A histidine on a helix, flanked by loops, was the most distinctive residue of this site on the DNA gyrase inhibitor from Cronobacter turicensis. A series of nanobody (VHH) variants was ranked against that surface. All structures and outcomes here were computed from models of the interface, and none was measured.

Target sequence: MDYTIEHVLTRKIAGFHLVGPWEKTVPQGFEQLTLWVDNFHIQPQAWLAVYYDNPQQVAPEKLRADTVVEVPADFTLPENSVGVILTDLPGGQYAVARARVENHDFGTPWLAFFTRLHQDVRYQMAARPCFEIYLNDGKRDGYWEIDMYIPVQTSGE

Starting nanobody: QLQLVESGGGLVQAGGSMRLSCAASRNIAILQVGWHRQAPGKQRELVAKIYGDLLAIADSVKGRFTISRDNTKNTVYLQMNSLKVEDTAVYYCAAVDISDQKEYWGQGTQVTVSS

Co-folded model of the target and the binder:
């Protein structure tokens, strides 16, 4: 799996924070997000999932994630946006890899990316969240294309 | 809070061997742990890293250095063989805990390789 190193700007994000098994909470979170976006006529610049834990090391009931849209930097929440978080997704240096996901198998490309990056001694993971950006509508298209983001730092930084 | 303590450094003749230890104050098995070194006048560089069952060694020391972990002692080791004068540096242990979003560093240990 090939990846590039990119310097990414901080994004303003809005959506829902989730705790629990990701195979349950992330789809439910996007359902909830879609209702909020439609009801308040939000104009998403991107759709993202943000992951705060390593699922190989954290019990499923404690896993943390956000389902969010990117919004303009000066965005404010509409009145009655119950339960919606508005926060920053930190910018910085990231390894970025694109994957095509079929049969809802997001796990295989993430594992391949993580394993490949770990072999690259120029970088180590930084203490920021991993995230993915959805490049198409998988319900319409029958597959997903995503950009996966792993935060990194160089040894000399 | 996580504390890392390096030990095992010192003076060694070229061609010799040395093992560095990085003892952690809590469970090291869930951390990304790396050995870095900084020679005088040089930038700090990652030499080896371990995370779960994954490990990697820098090309400059491949075949001479190995990294391992003992989870019962909460310790990561750097075994350095066939040492060269250019391996002279302060060696640092560093760990990233993804869940608390923090990076931790030891105080460093000096390795000096004499010809």
């Amino acid at each position: 799996m090939d990846y590039t190193i990119e310097h990414v700007l901080t994004r303003k994000i809005a959506g829902f924070h989730l705790v629990g098994p990701w195979e349950k909470t992330v789809p439910q979170g996007f359902e909830q997000l879609t209702l909020w976006v439609d009801n308040f006529h939000i104009q998403p610049q991107a759709w993202l999932a943000v992951y705060y834990d390593n699922p190989q090391q954290v019990a499923p009931e404690k896993l943390r994630a956000d389902t969010v849209v990117e919004v303009p930097a000066d965005f404010t929440l509409p009145e009655n946006s119950v339960g919606v978080i508005l926060t920053d997704l930190p910018g910085g240096q990231y390894a970025v890899a694109r994957a095509r996901v079929e049969n809802h198998d997001f796990g295989t490309p993430w594992l391949a990316f993580f394993t490949r990056l770990h072999q690259d001694v120029r970088y180590q993971m930084a203490a920021r969240p991993c995230f993915e950006i959805y490049l198409n509508d998988g319900k319409r298209d029958g597959y997903w294309e995503i950009d996966m983001y792993i935060p990194v730092q160089t040894s000399g930084e | 809070q996580l504390q890392l303590v390096e030990s095992g450094g010192g003076l060694v003749q070229a061609g010799g061997s040395m093992r560095l230890s990085c003892a952690a104050s809590r469970n090291i098995a869930i951390l990304q742990v790396g050995w870095h070194r900084q020679a005088p006048g040089k930038q700090r560089e990652l030499v080896a890293k371990i995370y779960g069952d994954l490990l990697a060694i820098a090309d400059s020391v491949k075949g001479r250095f190995t990294i391992s972990r003992d989870n019962t002692k909460n310790t990561v080791y750097l075994q350095m063989n066939s040492l060269k004068v250019e391996d002279t540096a302060v060696y640092y242990c560093a760990a990233v805990d993804i869940s608390d979003q923090k990076e931790y560093w030891g105080q460093g240990t000096q390795v000096t390789v004499s010809s």

Numbering is sequential along each chain and follows no antibody convention. In the starting model, that histidine, target His118, lay against Lys49 and Leu54 of the binder's CDR2. Lys49 also hydrogen-bonded to the target backbone at His118, Asp120 and Tyr123. Binder Ile30 and Tyr51 met the target loop carrying Asn54 and Gln57, while binder Gln32, Val96 and Ile98 covered the loop carrying Met125 and Ala127. Each candidate was made from, and compared with, the best design up to that point, called the parent sequence.

## Candidate 1: p.Ala58Ile and p.Ser99Asp

Predicted affinity for p.Ala58Ile with p.Ser99Asp was compromised. In CDR2, Ile58 rested against target Val121, which alanine had only grazed. In CDR3, Asp99 formed a salt bridge with target Arg64 but gave up serine's hydrogen bond to target Asp53 and the backbone bond to Arg64. A carboxylate near Asp53 may have been unfavorable, although the two substitutions were not separated. Neither was kept.

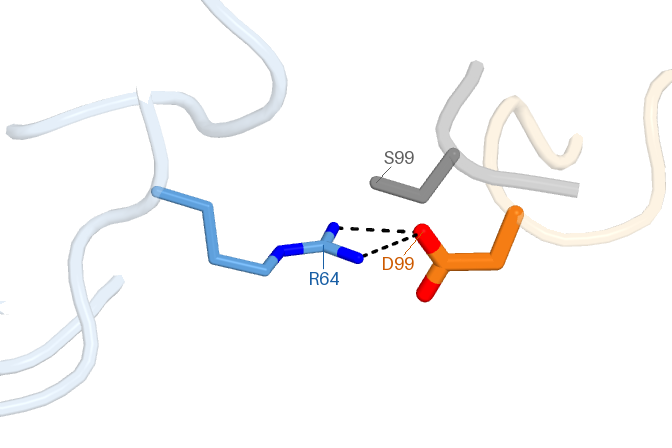
The p.Ser99Asp site beside target Arg64, with the old binder laid onto the new pose, the old side chain gray, the new one orange and the target blue. The close-ups each come from a single predicted structure, whose polar contacts are dashed; the description keeps to bonds found in a majority of the models.

## Candidate 2: p.Ile30Tyr and p.Ile50Asn

Together, p.Ile30Tyr and p.Ile50Asn seemed to enhance modelled affinity. In CDR1, Ile30 had leaned on target Gln57; Tyr30 covered Gln56 as well, and its backbone hydrogen-bonded to target Asn54. In CDR2, Asn50 made no steady contact where isoleucine had brushed target His118. Binder Lys49 shifted a hydrogen bond from the backbone of His118 to that of Leu117. A flat ring suits glutamine side chains, so tyrosine plausibly contributed, but the gain belonged to the pair. Both entered the parent sequence.

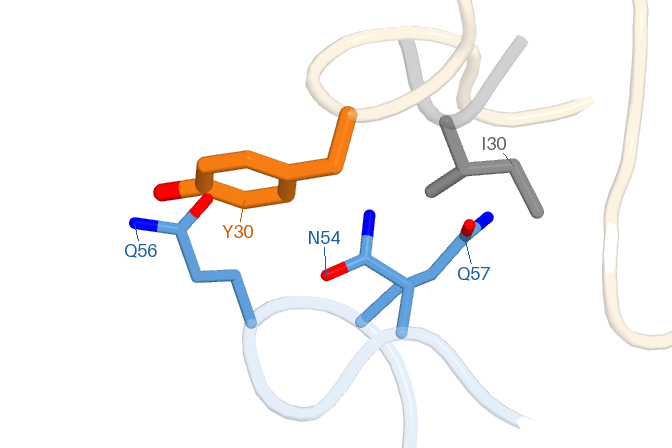
The p.Ile30Tyr site with target Asn54, Gln56 and Gln57.

## Candidate 3: p.Ile98Trp

In the prediction, p.Ile98Trp rendered the nanobody less potent at binding the target. Ile98 in CDR3 had rested on target Met125, and the indole also reached Asp53, Asn54, Phe114 and Cys130. However, binder Tyr30 lost its backbone bond to Asn54, and binder Leu46 and Val96 came away from target Val121 and Ala127, respectively. Accommodating the ring apparently cost more than its added contacts returned, and Ile98 stayed.

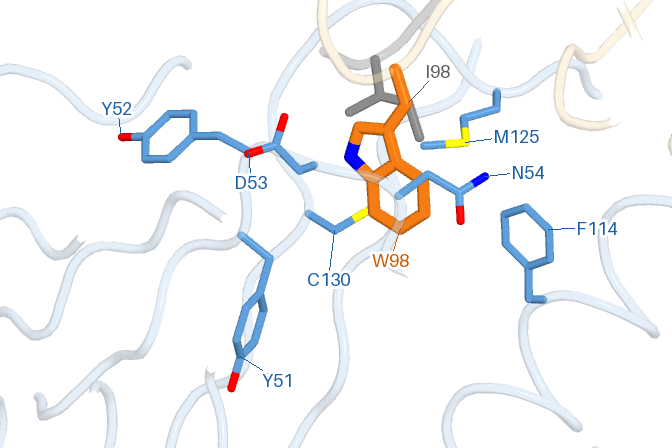
The p.Ile98Trp site among target residues including Asp53, Asn54, Phe114, Met125 and Cys130.

## Candidate 4: p.Gly52Leu

The computed consequence of p.Gly52Leu was roughly preserved binding. Neither residue at this CDR2 position made steady contact with the target, which probably explained the indifference. Binder Arg44 gained a salt bridge to target Glu157 at the C-terminus, without evident net benefit. The parent sequence kept glycine.

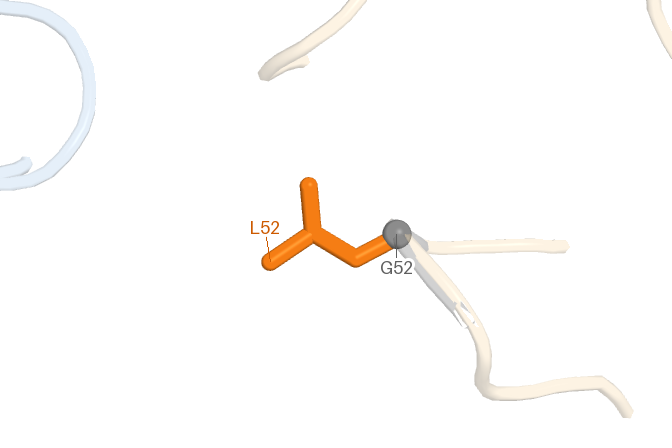
The p.Gly52Leu site, with no target residue near enough to draw.

## Candidate 5: p.Ile98Gly

Once p.Ile98Gly was in the sequence, predicted affinity was far lower. The complex could not be modelled reliably, so no new contacts could be read. Glycine removed the side chain that had met target Met125 and may also have loosened CDR3. Taken with the tryptophan result, this suggested a need for moderate hydrophobic bulk, and isoleucine was retained.

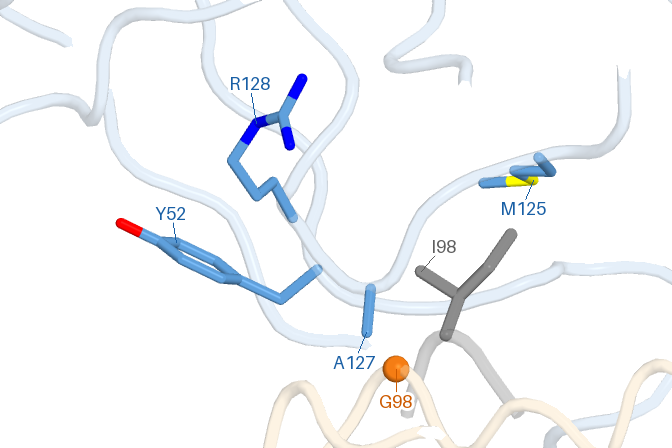
The p.Ile98Gly site with target Tyr52, Met125, Ala127 and Arg128.

## Candidate 6: p.Gln32Pro

Expected affinity for p.Gln32Pro was severely compromised. Gln32 in CDR1 had lain against target His118 and Gln124 and hydrogen-bonded to the backbone of Met125. Proline cannot make that side-chain bond, but without a trustworthy model of the complex the cause of the drop remained open. The parent sequence was unchanged.

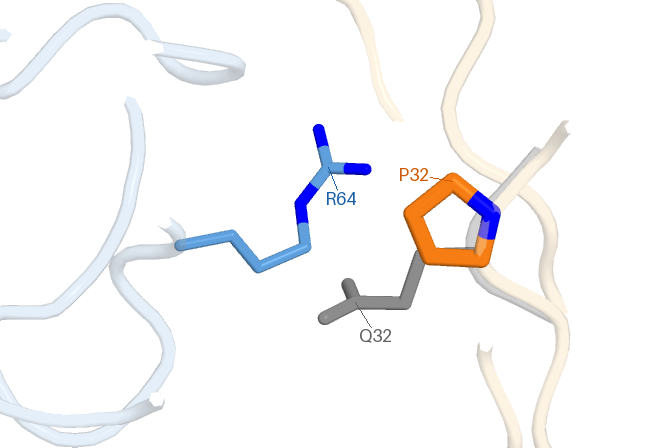
The p.Gln32Pro site with target Arg64, the old binder superposed on the new pose.

## Candidate 7: p.Ser99Asp and p.Glu103Leu

The pair p.Ser99Asp and p.Glu103Leu seemed to diminish predicted affinity sharply. These CDR3 positions had supplied hydrogen bonds, Ser99 to target Asp53 and Arg64, and Glu103 to target Gln153. The variant found no convincing placement. Leucine lacks a polar group for Gln153, and aspartate might repel Asp53, so either could have contributed. Both were dropped.

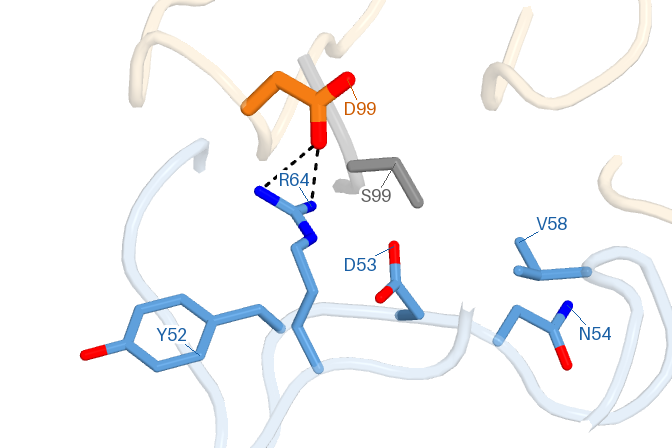
The p.Ser99Asp site with target Tyr52, Asp53, Asn54, Val58 and Arg64.

## Candidate 8: p.Gln32Pro and p.Ile57Tyr

Combining p.Gln32Pro with p.Ile57Tyr rendered the nanobody a less potent binder in the model. Pro32 only skimmed target Gln124 and Met125, without glutamine's hydrogen bond, and Tyr57 in CDR2 stayed as marginal to target Val121 as isoleucine had been. Binder His36 also lost its bond to Gln124. A looser hold on that target loop may have been responsible, and neither substitution was carried forward.

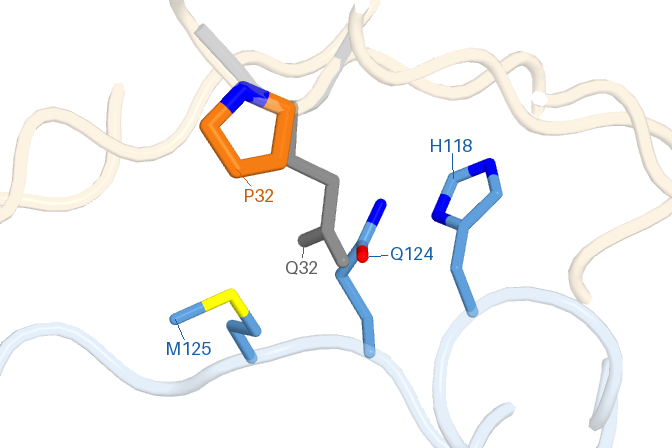
The p.Gln32Pro site with target His118, Gln124 and Met125.

## Candidate 9: p.Leu31Gln

The predicted consequence of p.Leu31Gln was greatly weakened binding. Leu31 in CDR1 had made only glancing contact with target Gln57, yet the variant gave no dependable complex. Direct contacts did not explain this; perhaps the hydrophobic leucine supported the shape of CDR1. It remained in the parent sequence.

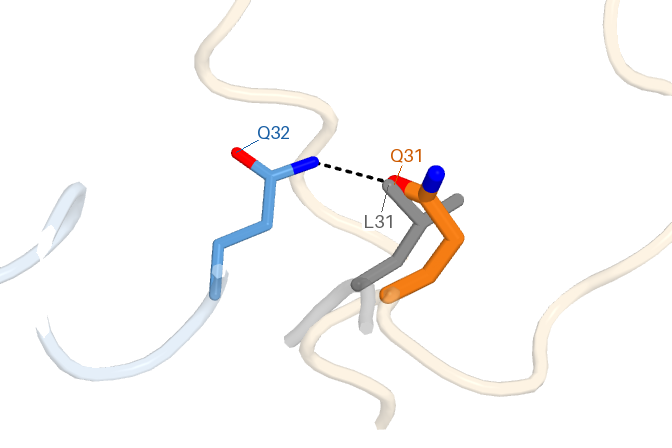
The p.Leu31Gln site with the target's own Gln32, the old binder overlaid on the new pose.

## Candidate 10: p.Leu31Val

With p.Leu31Val in the sequence, computed affinity was lower. Valine had no steady target contact, and both its neighbors suffered: Tyr30 lost its backbone bond to target Asn54, and Gln32 left target His118. The shorter, beta-branched residue may have reshaped CDR1, implying that hydrophobicity alone was insufficient here. Leucine was kept.

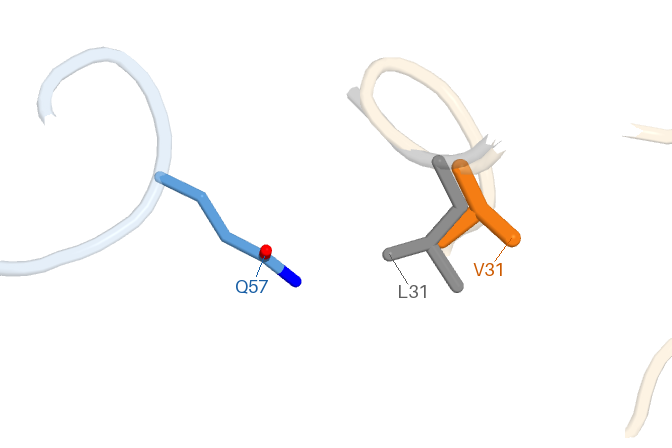
The p.Leu31Val site with target Gln57.

## Candidate 11: p.Val96Leu

Modelled affinity for p.Val96Leu was badly compromised. Val96 in CDR3 had sat against target Ala127, and with leucine the binder could not be placed with confidence. Packing against an alanine brings a side chain close to the target backbone, so there may have been little room for extra length. The substitution was discarded.

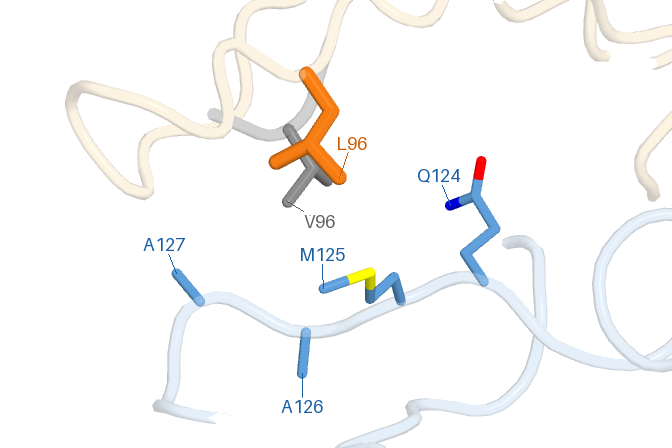
The p.Val96Leu site with target Gln124, Met125, Ala126 and Ala127.

## Candidate 12: p.Leu31His and p.Ala56Ser

Together, p.Leu31His and p.Ala56Ser seemed to diminish expected affinity greatly. Leu31 had scarcely reached target Gln57, whereas Ala56 in CDR2 had nestled against target Gln119 and Val121. No reliable pose emerged with polar residues at both positions. The earlier losses at position 31 made histidine a suspect, but serine's share could not be judged. Neither was retained.

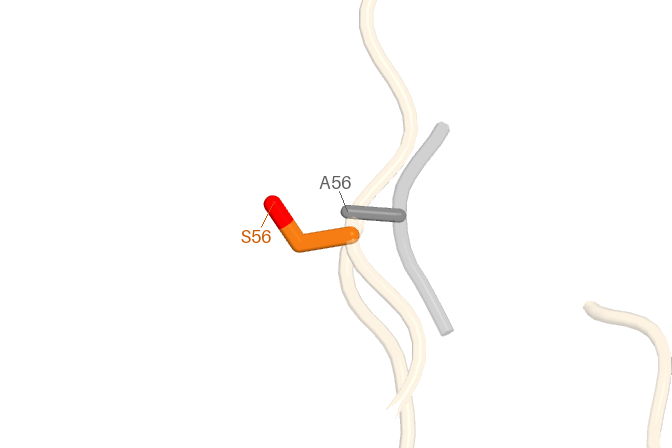
The p.Ala56Ser site, with the old binder laid onto the new pose and no target residue within drawing range.

## Candidate 13: p.Val96Ile

The substitution p.Val96Ile rendered the nanobody less potent in predicted binding. The side chain now met target Met125 instead of Ala127. Farther away, binder Tyr30 lost its packing against target Gln57, Gln32 left target His118, and His36 lost its bond to target Gln124. As with leucine, one extra carbon appeared to disturb the fit, though less severely when the beta branch was preserved. Valine stayed.

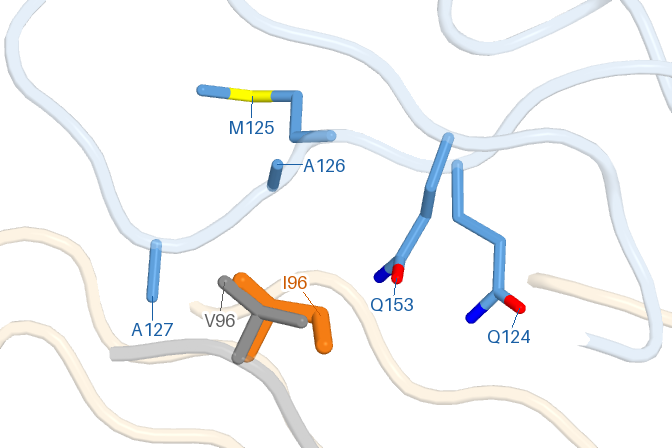
The p.Val96Ile site with target Gln124, Met125, Ala126, Ala127 and Gln153.

## Candidate 14: p.Ala56Tyr

The modelled consequence of p.Ala56Tyr was much weaker binding. Alanine's methyl group had fitted against target Gln119 and Val121, where the helix gives way to a loop. A phenol ring probably could not fit there, although the predicted complex was too uncertain to show a clash. The parent sequence kept alanine.

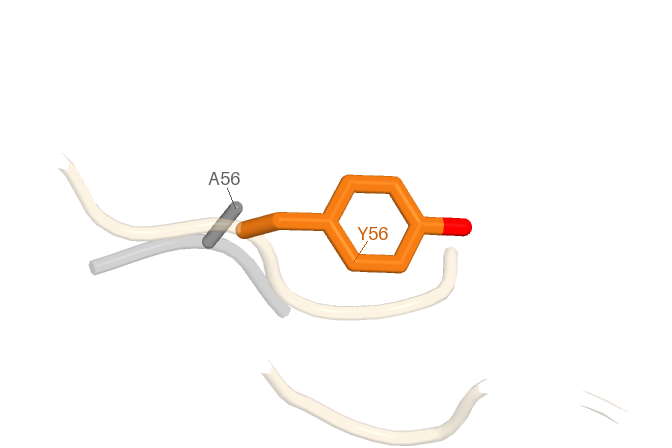
The p.Ala56Tyr site, with the old binder superposed on the new pose and no target residue close enough to show.

## Candidate 15: p.Glu103Tyr

Once p.Glu103Tyr was in place, expected affinity was lower. Tyr103 maintained the hydrogen bond to target Gln153, lay against that residue, and bonded to the backbone of target Met125. Meanwhile binder Gln32 lost its own bond to Met125 and its contact with His118, and Tyr30 slipped off target Gln57. The ring seemed to gain its contacts at the expense of CDR1, and glutamate was retained.

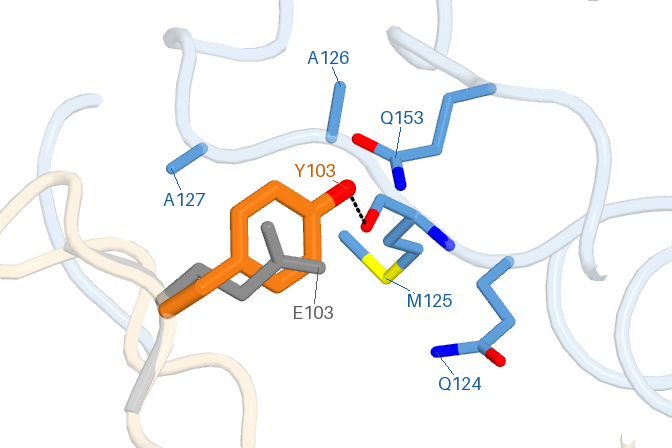
The p.Glu103Tyr site with target Gln124, Met125, Ala126, Ala127 and Gln153.

## Candidate 16: p.Leu55Thr

Predicted affinity for p.Leu55Thr was improved. Both leucine and threonine at this CDR2 position only brushed target His118 and Gln119, so the contacts did not explain the gain. A smaller, more polar residue may have suited the edge of the interface or the local backbone. Thr55 joined the parent sequence.

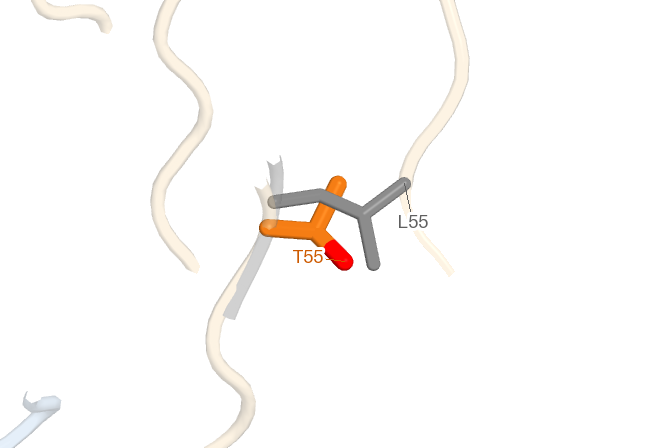
The p.Leu55Thr site, with no target residue near enough to draw.

## Candidate 17: p.Gln32Pro

Made in the parent sequence carrying Thr55, p.Gln32Pro seemed to enhance computed affinity. Proline gave up the hydrogen bond to the target backbone and the contact with Gln124, but its ring lay against target His118 and Met125. Binder Lys49 gained packing against target Asp120 and Val121, and Ala58 settled onto Val121.

The same substitution had fared far worse in candidate 6, which differed only in having Leu55. Its effect therefore depended on position 55, possibly because threonine let the binder seat itself in a way that accommodated the rigid ring. Pro32 was carried forward.

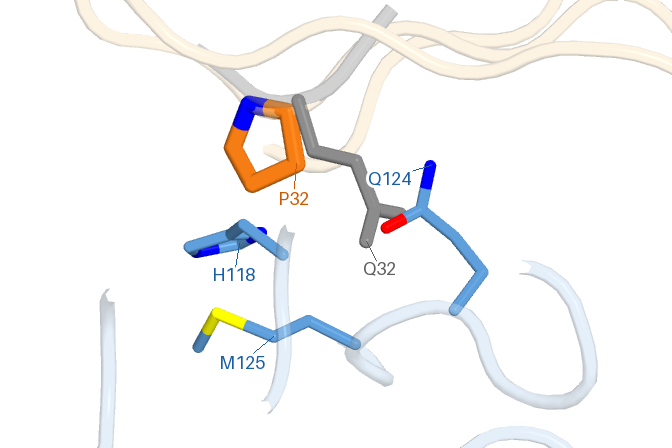
The p.Gln32Pro site with target His118, Gln124 and Met125.

## Candidate 18: p.Tyr30Lys

By prediction, p.Tyr30Lys rendered the nanobody far less potent at binding the target. Tyr30 had covered target Gln56 and Gln57 while its backbone bonded to Asn54, and the lysine variant yielded no credible arrangement. A flexible, charged chain was presumably a poor replacement for that broad packing surface. Tyrosine stayed.

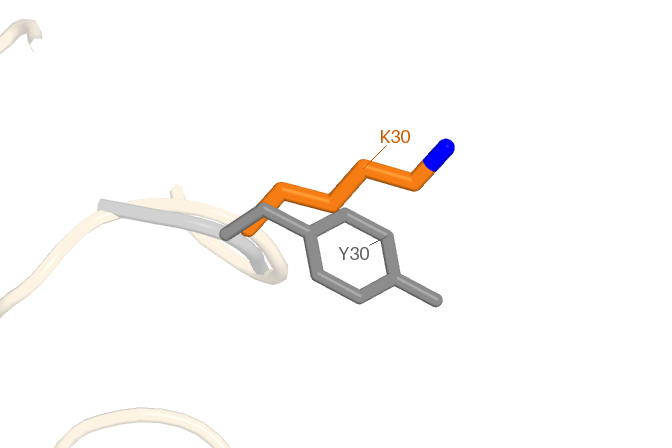
The p.Tyr30Lys site, with the old binder overlaid on the new pose and no target residue within drawing range.

## The best design and what the predictions favored

Candidate 17 was the best of the series, with far better predicted binding than the starting nanobody and a confidently modelled interface. It carried p.Ile30Tyr, p.Gln32Pro, p.Ile50Asn and p.Leu55Thr.

Final sequence: QLQLVESGGGLVQAGGSMRLSCAASRNIAYLPVGWHRQAPGKQRELVAKNYGDLTAIADSVKGRFTISRDNTKNTVYLQMNSLKVEDTAVYYCAAVDISDQKEYWGQGTQVTVSS

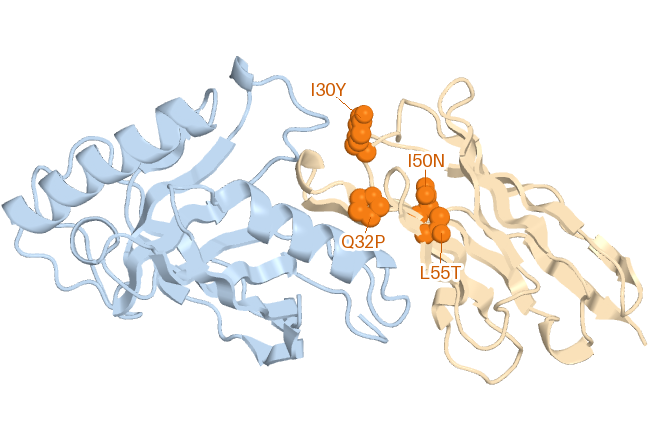
The whole final complex, with the target pale blue, the binder pale orange and the side chains that differ from the start as orange spheres.

Around the target's His118 helix, the predictions favored a close-fitting CDR2. Binder Lys49 bonded to the target backbone at Leu117, Asp120 and Tyr123, Leu54 lay along the helix, and Tyr51 linked His118 to target Asn54 and Gln56. Framework Leu46 covered target Val121. These residues were never varied, so their importance was inferred from contacts alone. Among the positions tested, 56 favored a small alanine and 55 favored threonine over leucine.

In CDR1, the models favored tyrosine at 30, introduced alongside Asn50, against the target's Gln56 and Gln57, with leucine beside it at 31. Position 32 favored glutamine with Leu55 but proline with Thr55. In CDR3, they favored closely sized aliphatic residues, Val96 and Ile98, over target Met125 to Ala127, with Ser99 and Glu103 as hydrogen-bond partners for target Asp53 and Gln153.

The predictions disfavored lysine at 30, the replacements tried for Leu31, added bulk at 56 or 96, either extreme of size at 98, and tyrosine at 103. Asp99 and Leu103 were also suspect, though tested only in pairs. On this surface, a larger side chain that added contacts locally often cost others elsewhere, and the models favored residues that let all three CDRs sit on the target together.